Mutating a minibinder against a NUDIX hydrolase

The target is a NUDIX hydrolase, with this sequence: MPRSLKTAEIEKNSHLDYFNIAVSVDCVIFGYDNKELKVLLIKSDLEEFTGLWSLLGDLVRLDEDIESAPYRVLKERTGLDDVYLDQVYTFGDLGRHPSGRVITTAYYSLIDIKHQLKLTHNELHWHKVNDIRKLAFDHKNILDRSLERLREQVMEHPIIFNLLPEKFSLRELQDLYQAILGVNLDRRNFRKKIAHKDWLLDLDEMENDVPHRPGKLYKAKTQFRKNPGKRKTNRAEARSLID

The starting binder is: MLREFLREARRIVEEYMRRYGLSYSGGDAEVVFEMLRIAWKYAARWFFNDDNEESFRRSLRELRRDLEEFLEERRRR

In silico complex, binder last:
């Protein structure tokens, strides 16, 4: 090899260390079942994380906007379309990925386990958030920060309903708030606070086939489903979190 | 009122982070997020159960005590 060619290849490889930074997305997919907040995880195939679970994620492709990547990941791994997604934070600590310099942007999603997803892939499992002590990579930190964001958002914004079926009782809503926030709440005061938010429609229907006294059924007002923000879109089809 | 409570609670968490030399990065992140989880329990309890001015101040004092107990117990490990 000529010295000049070898020198150029060495210099190119040195600059690749500074210009070869990968970007990925990682998705914290929350669900709610049996009074427990859960997250959808996949078993890690990497030797460094043998026996550990990880969040669903992938590299952002060269021909892909970063905002499109979490929808692709969810579609490819779970078959889900048209889900609630919100960006959490960008994680770029040195050494967070064993294979190289990878910066990841975390998103969280809220889905109704019973009505939006049937797990047909044996590699995906719902885990109780409260039972998770360790995950692959820095994914435990990503989960913890996403929980912090979720708690903040449900206190001020009508996004919690993405975790519930279309029709639900105030008892079910309270149980969900208690699961997310980690506290017991007074029934009367909770219901008063929720009534003040004006987020719900009274359906003039009652629960049936329940083991307790039937309660009234509600649903979230139309403007608060999936994309509860005040975002406008010119698209012909309603989609994305902008709506 | 809730935003004000959260602002004060975060200021308290940050105060204890400085006192104990903790940050959101590195190996301390787990501890900091547990401190935040404690703060959220007080914020939710105050807001949904007992959201008057007297309980506002009492809840923040109790938060300080619980954070200090949590951090001192961890230090003794």
């Amino acid at each position: 090899m000529p010295r000049s060619l070898k020198t150029a290849e060495i210099e190119k490889n040195s600059h690749l260390d500074y210009f070869n930074i990968a970007v990925s997305v990682d998705c914290v997919i929350f669900g709610y079942d049996n009074k427990e907040l859960k997250v959808l995880l996949i078993k890690s195939d990497l030797e460094e994380f043998t026996g550990l679970w990880s969040l669903l994620g992938d590299l952002v492709r060269l021909d892909e906007d970063i905002e499109s990547a979490p929808y692709r990941v969810l579609k490819e791994r779970t078959g889900l379309d048209d889900v609630y997604l919100d960006q959490v934070y960008t994680f770029g600590d040195l050494g967070r990925h064993p294979s190289g310099r990878v910066i990841t942007t975390a998103y969280y999603s809220l889905i109704d386990i019973k009505h939006q997803l049937k797990l047909t892939h044996n590699e995906l499992h719902w885990h109780k958030v409260n039972d998770i002590r360790k995950l692959a990579f820095d994914h435990k930190n990503i989960l913890d920060r996403s929980l912090e964001r979720l708690r903040e958002q449900v206190m001020e914004h009508p996004i919690i309903f993405n975790l519930l079926p279309e029709k639900f009782s105030l008892r079910e809503l309270q149980d969900l708030y208690q699961a997310i926030l980690g506290v017991n709440l007074d029934r009367r005061n909770f219901r008063k606070k929720i009534a003040h938010k004006d987020w719900l429609l009274d359906l003039d229907e009652m629960e049936n086939d329940v083991p307790h006294r039937p309660g009234k059924l509600y649903k979230a007002k139309t403007q608060f489903r999936k994309n509860p923000g005040k975002r406008k879109t010119n698209r012909a089809e309603a989609r994305s979190l902008i709506d | 009122m809730l935003r004000e409570f959260l602002r004060e609670a975060r200021r308290i968490v940050e105060e204890y982070m400085r006192r104990y030399g903790l940050s959101y990065s590195g190996g301390d992140a787990e501890v900091v997020f547990e401190m935040l989880r404690i703060a959220w329990k007080y914020a939710a309890r105050w807001f949904f159960n007992d959201d008057n001015e007297e309980s506002f101040r009492r809840s923040l004092r109790e938060l300080r005590r619980d954070l200090e107990e949590f951090l001192e117990e961890r230090r003794r490990r």

All structures here are predicted, and every verdict on binding is computed from them rather than measured.

The first candidate changes F to W at position 47, in the binder's second helix, and ranks better than the start. The phenylalanine lies against the target's M155 and K193. Tryptophan leaves M155, stays on K193 with an added backbone hydrogen bond, and reaches K197. Its broader ring probably suits the long hydrocarbon stems of these lysines. Binder R10 also gains a salt bridge to target E152. This candidate becomes the incumbent, the design on which further mutations are made.

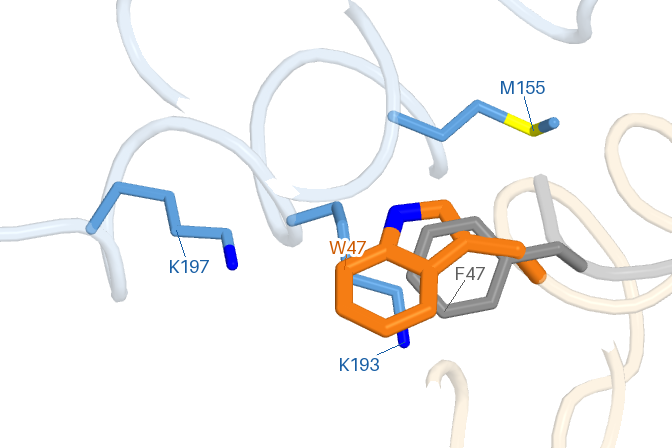
F to W at position 47, with the old side chain in gray, the new one in orange, and target M155, K193 and K197 in blue. Throughout, dashed lines are the polar contacts of just the one model drawn; a bond that most other predictions lack is treated as absent in the text.

Changing K to R at position 41, also in the second helix, leaves computed binding about level. Either side chain rests against the target's G182 and V183, so one long, positive residue appears to serve as well as the other. The incumbent keeps its lysine.

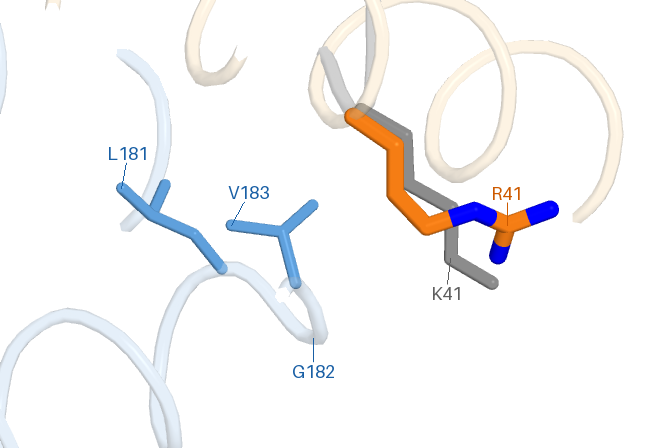
K to R at position 41, beside target L181, G182 and V183.

The next candidate pairs L to R at position 6, in the first helix, with A to I at position 44, in the second. It ranks far worse. Arginine trades leucine's contact with target E156 for salt bridges to E148 and E152, while binder R10 loses its own bridge to E152. Isoleucine keeps alanine's contact with target L181 and adds M155 and V183. Competition between arginines or crowding at position 44 could be responsible, but the two effects cannot be separated.

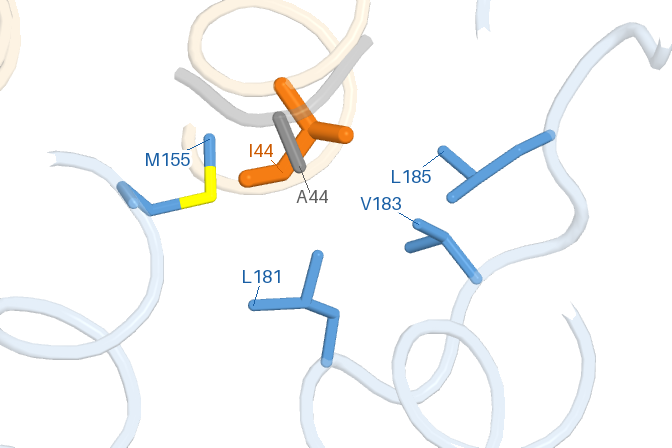
A to I at position 44, among target M155, L181, V183 and L185.

Mutating L to I at position 36, in the second helix, is predicted to impair binding. Isoleucine preserves the contact with target E148 and also reaches L241, but binder R10 loses its salt bridges to target E148 and E152. A side chain that branches next to the backbone is less at home in a helix and may shift how this one sits.

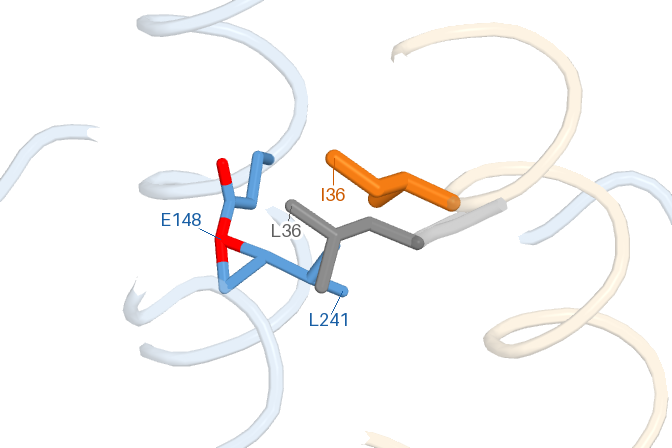
L to I at position 36, with target E148 and L241.

With L to R at position 2, in the first helix, computed binding goes down sharply. Leucine nestles against the target's M155 and E156, whereas arginine gives up both and ends up near the positive K197. Lost packing and repulsion between like charges together offer a likely explanation.

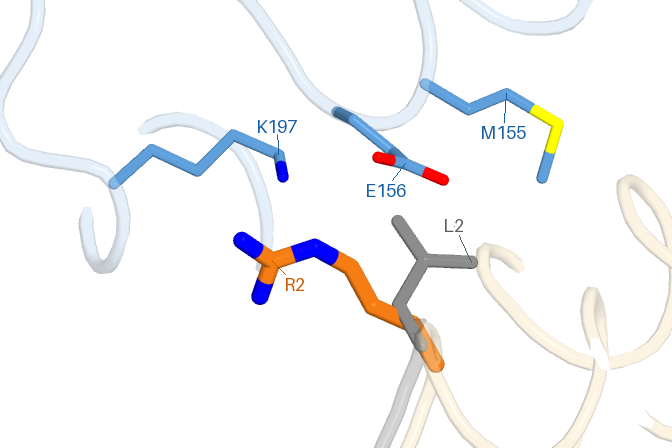
L to R at position 2, near target M155, E156 and K197.

A candidate with Y to D at position 24, in a binder loop, ranks worse. Tyrosine only grazes target R145, and aspartate forms a salt bridge with it. The new bridge may not repay the cost of drawing charged groups out of water and removing the ring.

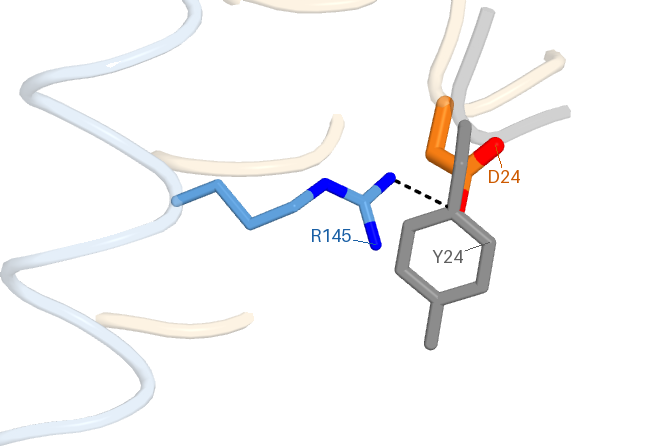
Y to D at position 24, next to target R145.

Lengthening D to E at position 51, in a loop beyond the second helix, lowers computed binding. Aspartate makes a salt bridge with target K193, but glutamate finds no stable partner despite having the same charge. Binder R10 also loses its bridges to target E148 and E152, so the cost may come from a wider shift of the interface rather than from the local bridge alone.

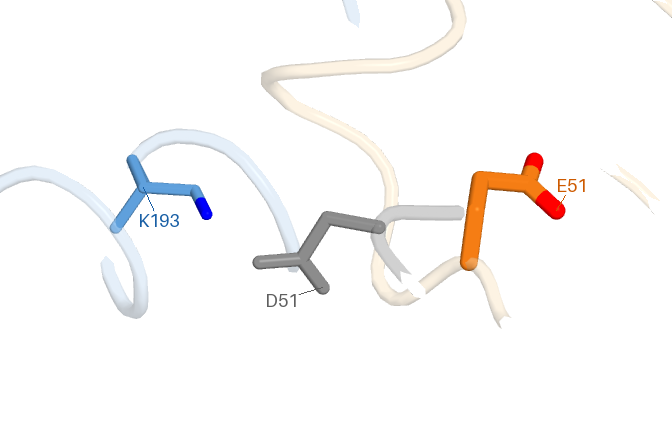
D to E at position 51, with target K193.

Combining W to A at position 47 with N to L at position 49, both in the second helix, is predicted to impair binding severely. Alanine only brushes the target's M155 and K193, and tryptophan's hold on K193 and K197 is gone. Leucine loses asparagine's hydrogen bonds to target N189 and the backbone of D186. Either loss could matter, and a new salt bridge from binder D50 to target K192 does not make up for them.

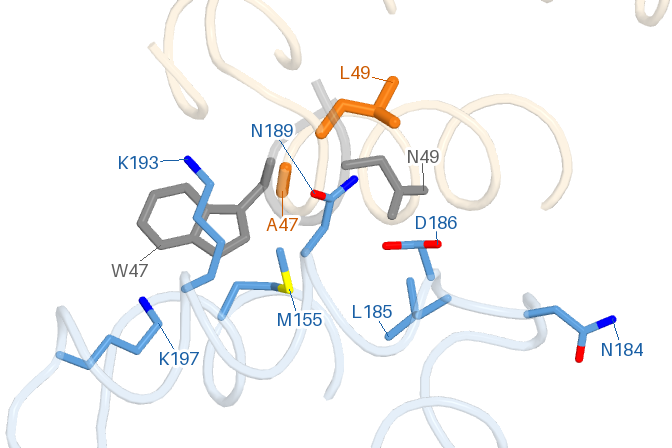
W to A at position 47 and N to L at position 49, with target residues including D186, N189, K193 and K197.

Enlarging Y to W at position 24 gives a candidate that ranks worse. The loop's faint contact with target R145 disappears, as does the salt bridge between binder R10 and target E148. The larger ring may simply fit this spot less well than tyrosine's does.

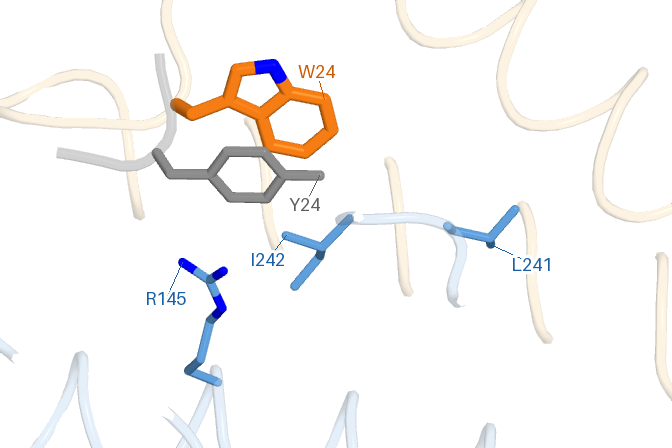
Y to W at position 24, shown with target R145, L241 and I242.

Computed binding falls steeply when K to R at position 41 comes together with F to L at position 48. In the second helix, F48 sits among the target's Y177, L185, F190 and K193. Leucine retains most of these neighbors but loses Y177, and binder A44 parts from target L181. Arginine still touches target V183. Since that mutation was neutral alone, the leucine is the likelier cause, suggesting that this largely hydrophobic patch prefers a full aromatic ring.

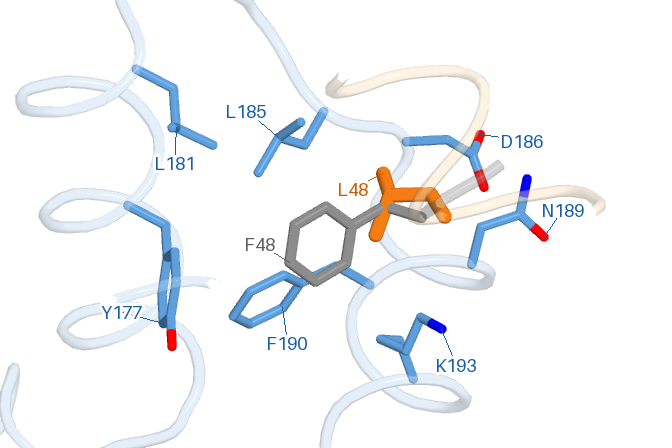
F to L at position 48, among target residues including Y177, L185, F190 and K193.

Another candidate joins L to V at position 36 with K to R at position 41, and it ranks worse. Valine still meets target E148 and arginine still meets V183, but binder W40 loses its hydrogen bond to E148. With the arginine neutral alone, suspicion falls on valine, which branches next to the backbone just as isoleucine does.

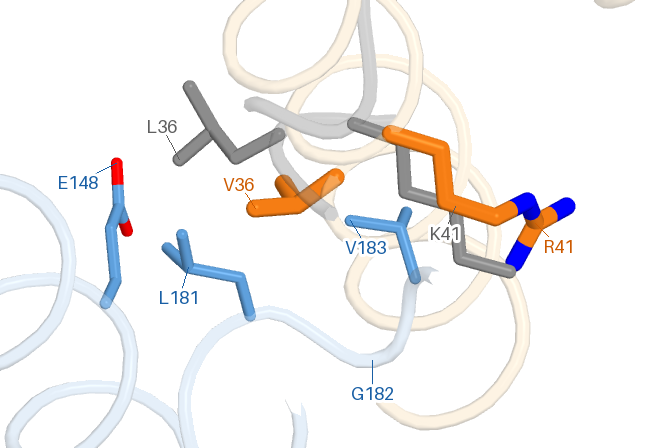
L to V at position 36 and K to R at position 41, with target E148, L181, G182 and V183.

Mutating F to H at position 33 along with W to Q at position 40, both in the second helix, is predicted to improve binding. Histidine keeps phenylalanine's packing against target D144 and R145 and adds hydrogen bonds to N141 and E148. Tryptophan lies across target E148, R151 and E152, with a hydrogen bond to E148. Glutamine lets go of E152 but hydrogen bonds to R151 and the backbone of E148. Polar side chains plausibly suit this charged target helix better than large hydrophobic ones, although neither mutation can take the credit alone. Both join W47 in the new incumbent.

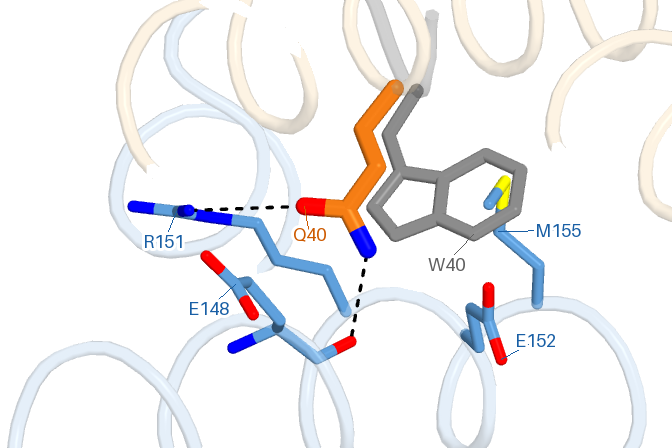
W to Q at position 40, facing target E148, R151, E152 and M155.

Next come Q to D at position 40 and R to P at position 45, and the candidate ranks far worse. In the incumbent, Q40 bonds to target E148 and R151, and R45 leans on target V183. The mutant cannot be placed reliably on the target, so its contacts are unknown. On general grounds, proline could disrupt the second helix, and aspartate could be repelled by the target's nearby glutamates.

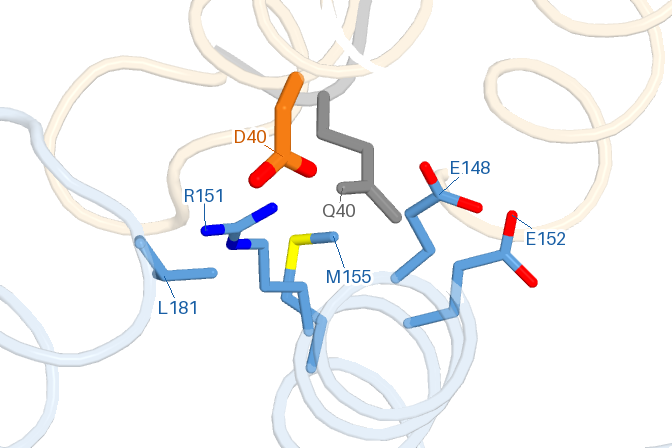
Q to D at position 40, with the candidate overlaid on the incumbent's pose near target E148, R151 and E152.

Trimming Y to F at position 24 makes no real difference to the ranking. In this incumbent the loop tyrosine lies against target R145, and phenylalanine does the same. The hydroxyl therefore looks dispensable, while a ring of this size seems preferable to aspartate or tryptophan. Tyrosine stays.

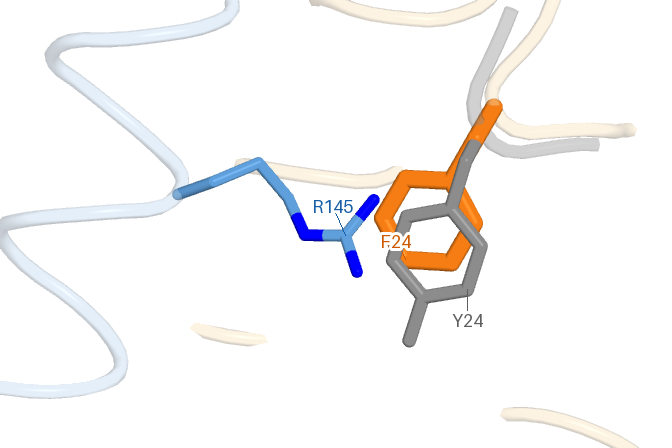
Y to F at position 24, beside target R145.

Tried on the current incumbent, K to R at position 41 again leaves predicted binding about where it was. Lysine touches target G182 and V183, and arginine only V183. The difference appears unimportant, and the mutation is not kept.

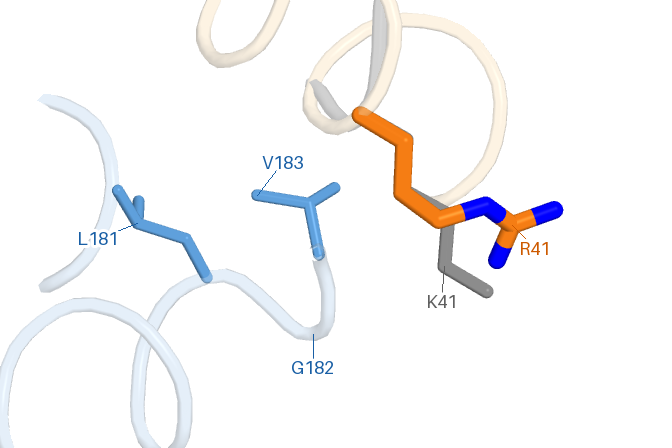
K to R at position 41, near target L181, G182 and V183.

A candidate carrying L to E at position 6 ranks about level with the incumbent. This first-helix leucine only skims the target's E152, M155 and E156, and glutamate only skims E152. Such loose contact may explain why a negative charge is tolerated near an acidic surface. The incumbent is unchanged.

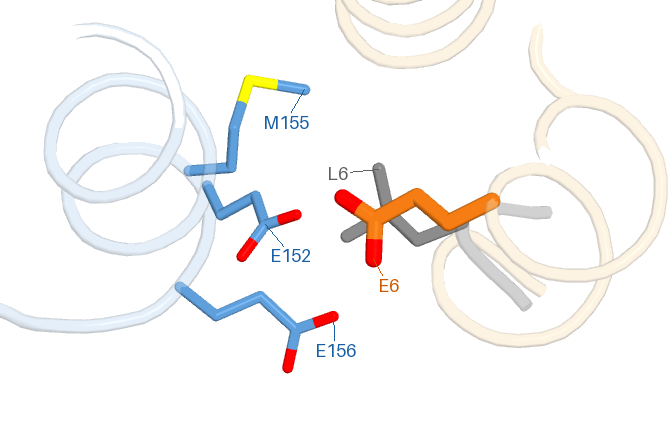
L to E at position 6, with target E152, M155 and E156.

Computed binding also holds steady for L to A at position 6 together with D to G at position 51. Neither new residue keeps a stable contact with the target, so leucine's light touch and aspartate's salt bridge to target K193 both vanish. Unless the mutations offset each other, that bridge is not essential, and its loss alone would not explain the earlier glutamate result. Neither mutation is carried forward.

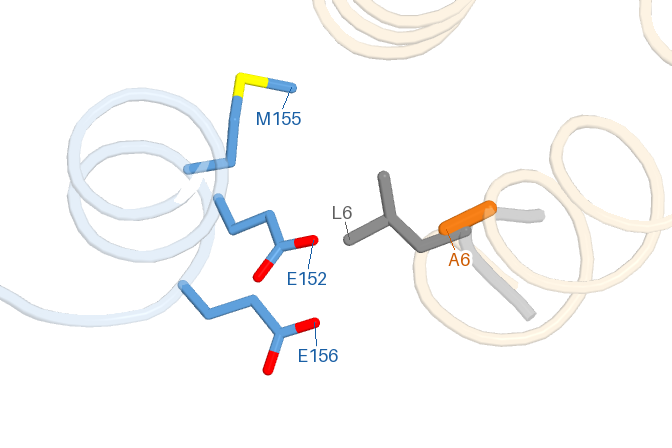
L to A at position 6, with target E152, M155 and E156.

The best design overall carries F to H at position 33, W to Q at position 40 and F to W at position 47. It ranks far better than the start, and its interface is predicted with confidence. Its sequence is: MLREFLREARRIVEEYMRRYGLSYSGGDAEVVHEMLRIAQKYAARWWFNDDNEESFRRSLRELRRDLEEFLEERRRR

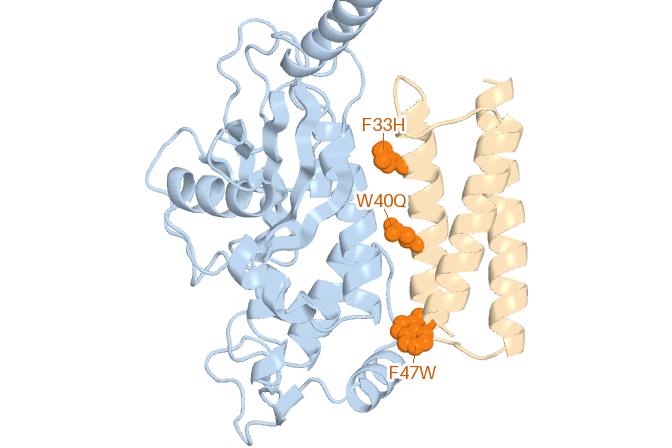
The whole final complex, with the target in pale blue, the binder in pale orange and the side chains that differ from the start as orange spheres.

Against this target, the predictions favor a binder whose second helix matches two kinds of surface. Along the charged target helix from N141 to R151, they favor hydrogen-bonding side chains, here H33 and Q40 as a pair, with leucine between them at position 36. Farther along they favor aromatic rings, with binder W47 against target K193 and binder F48 in the patch formed by target Y177, L181, L185 and F190. On the first helix, hydrophobic L2 covers target M155, while R3 and R10 pair with target E156 and E152. Binder position 41 accepts lysine or arginine, and position 24 accepts tyrosine or phenylalanine.

The predictions argue against arginine at binder position 2, isoleucine or valine at 36, leucine at 48, aspartate or tryptophan at 24, and glutamate at 51. They also disfavor R6 with I44, A47 with L49, and D40 with P45, although these are known only as pairs. A new salt bridge is no guarantee of better computed binding, and the favored design adds its polar contacts while keeping L2 and F48 packed against the target.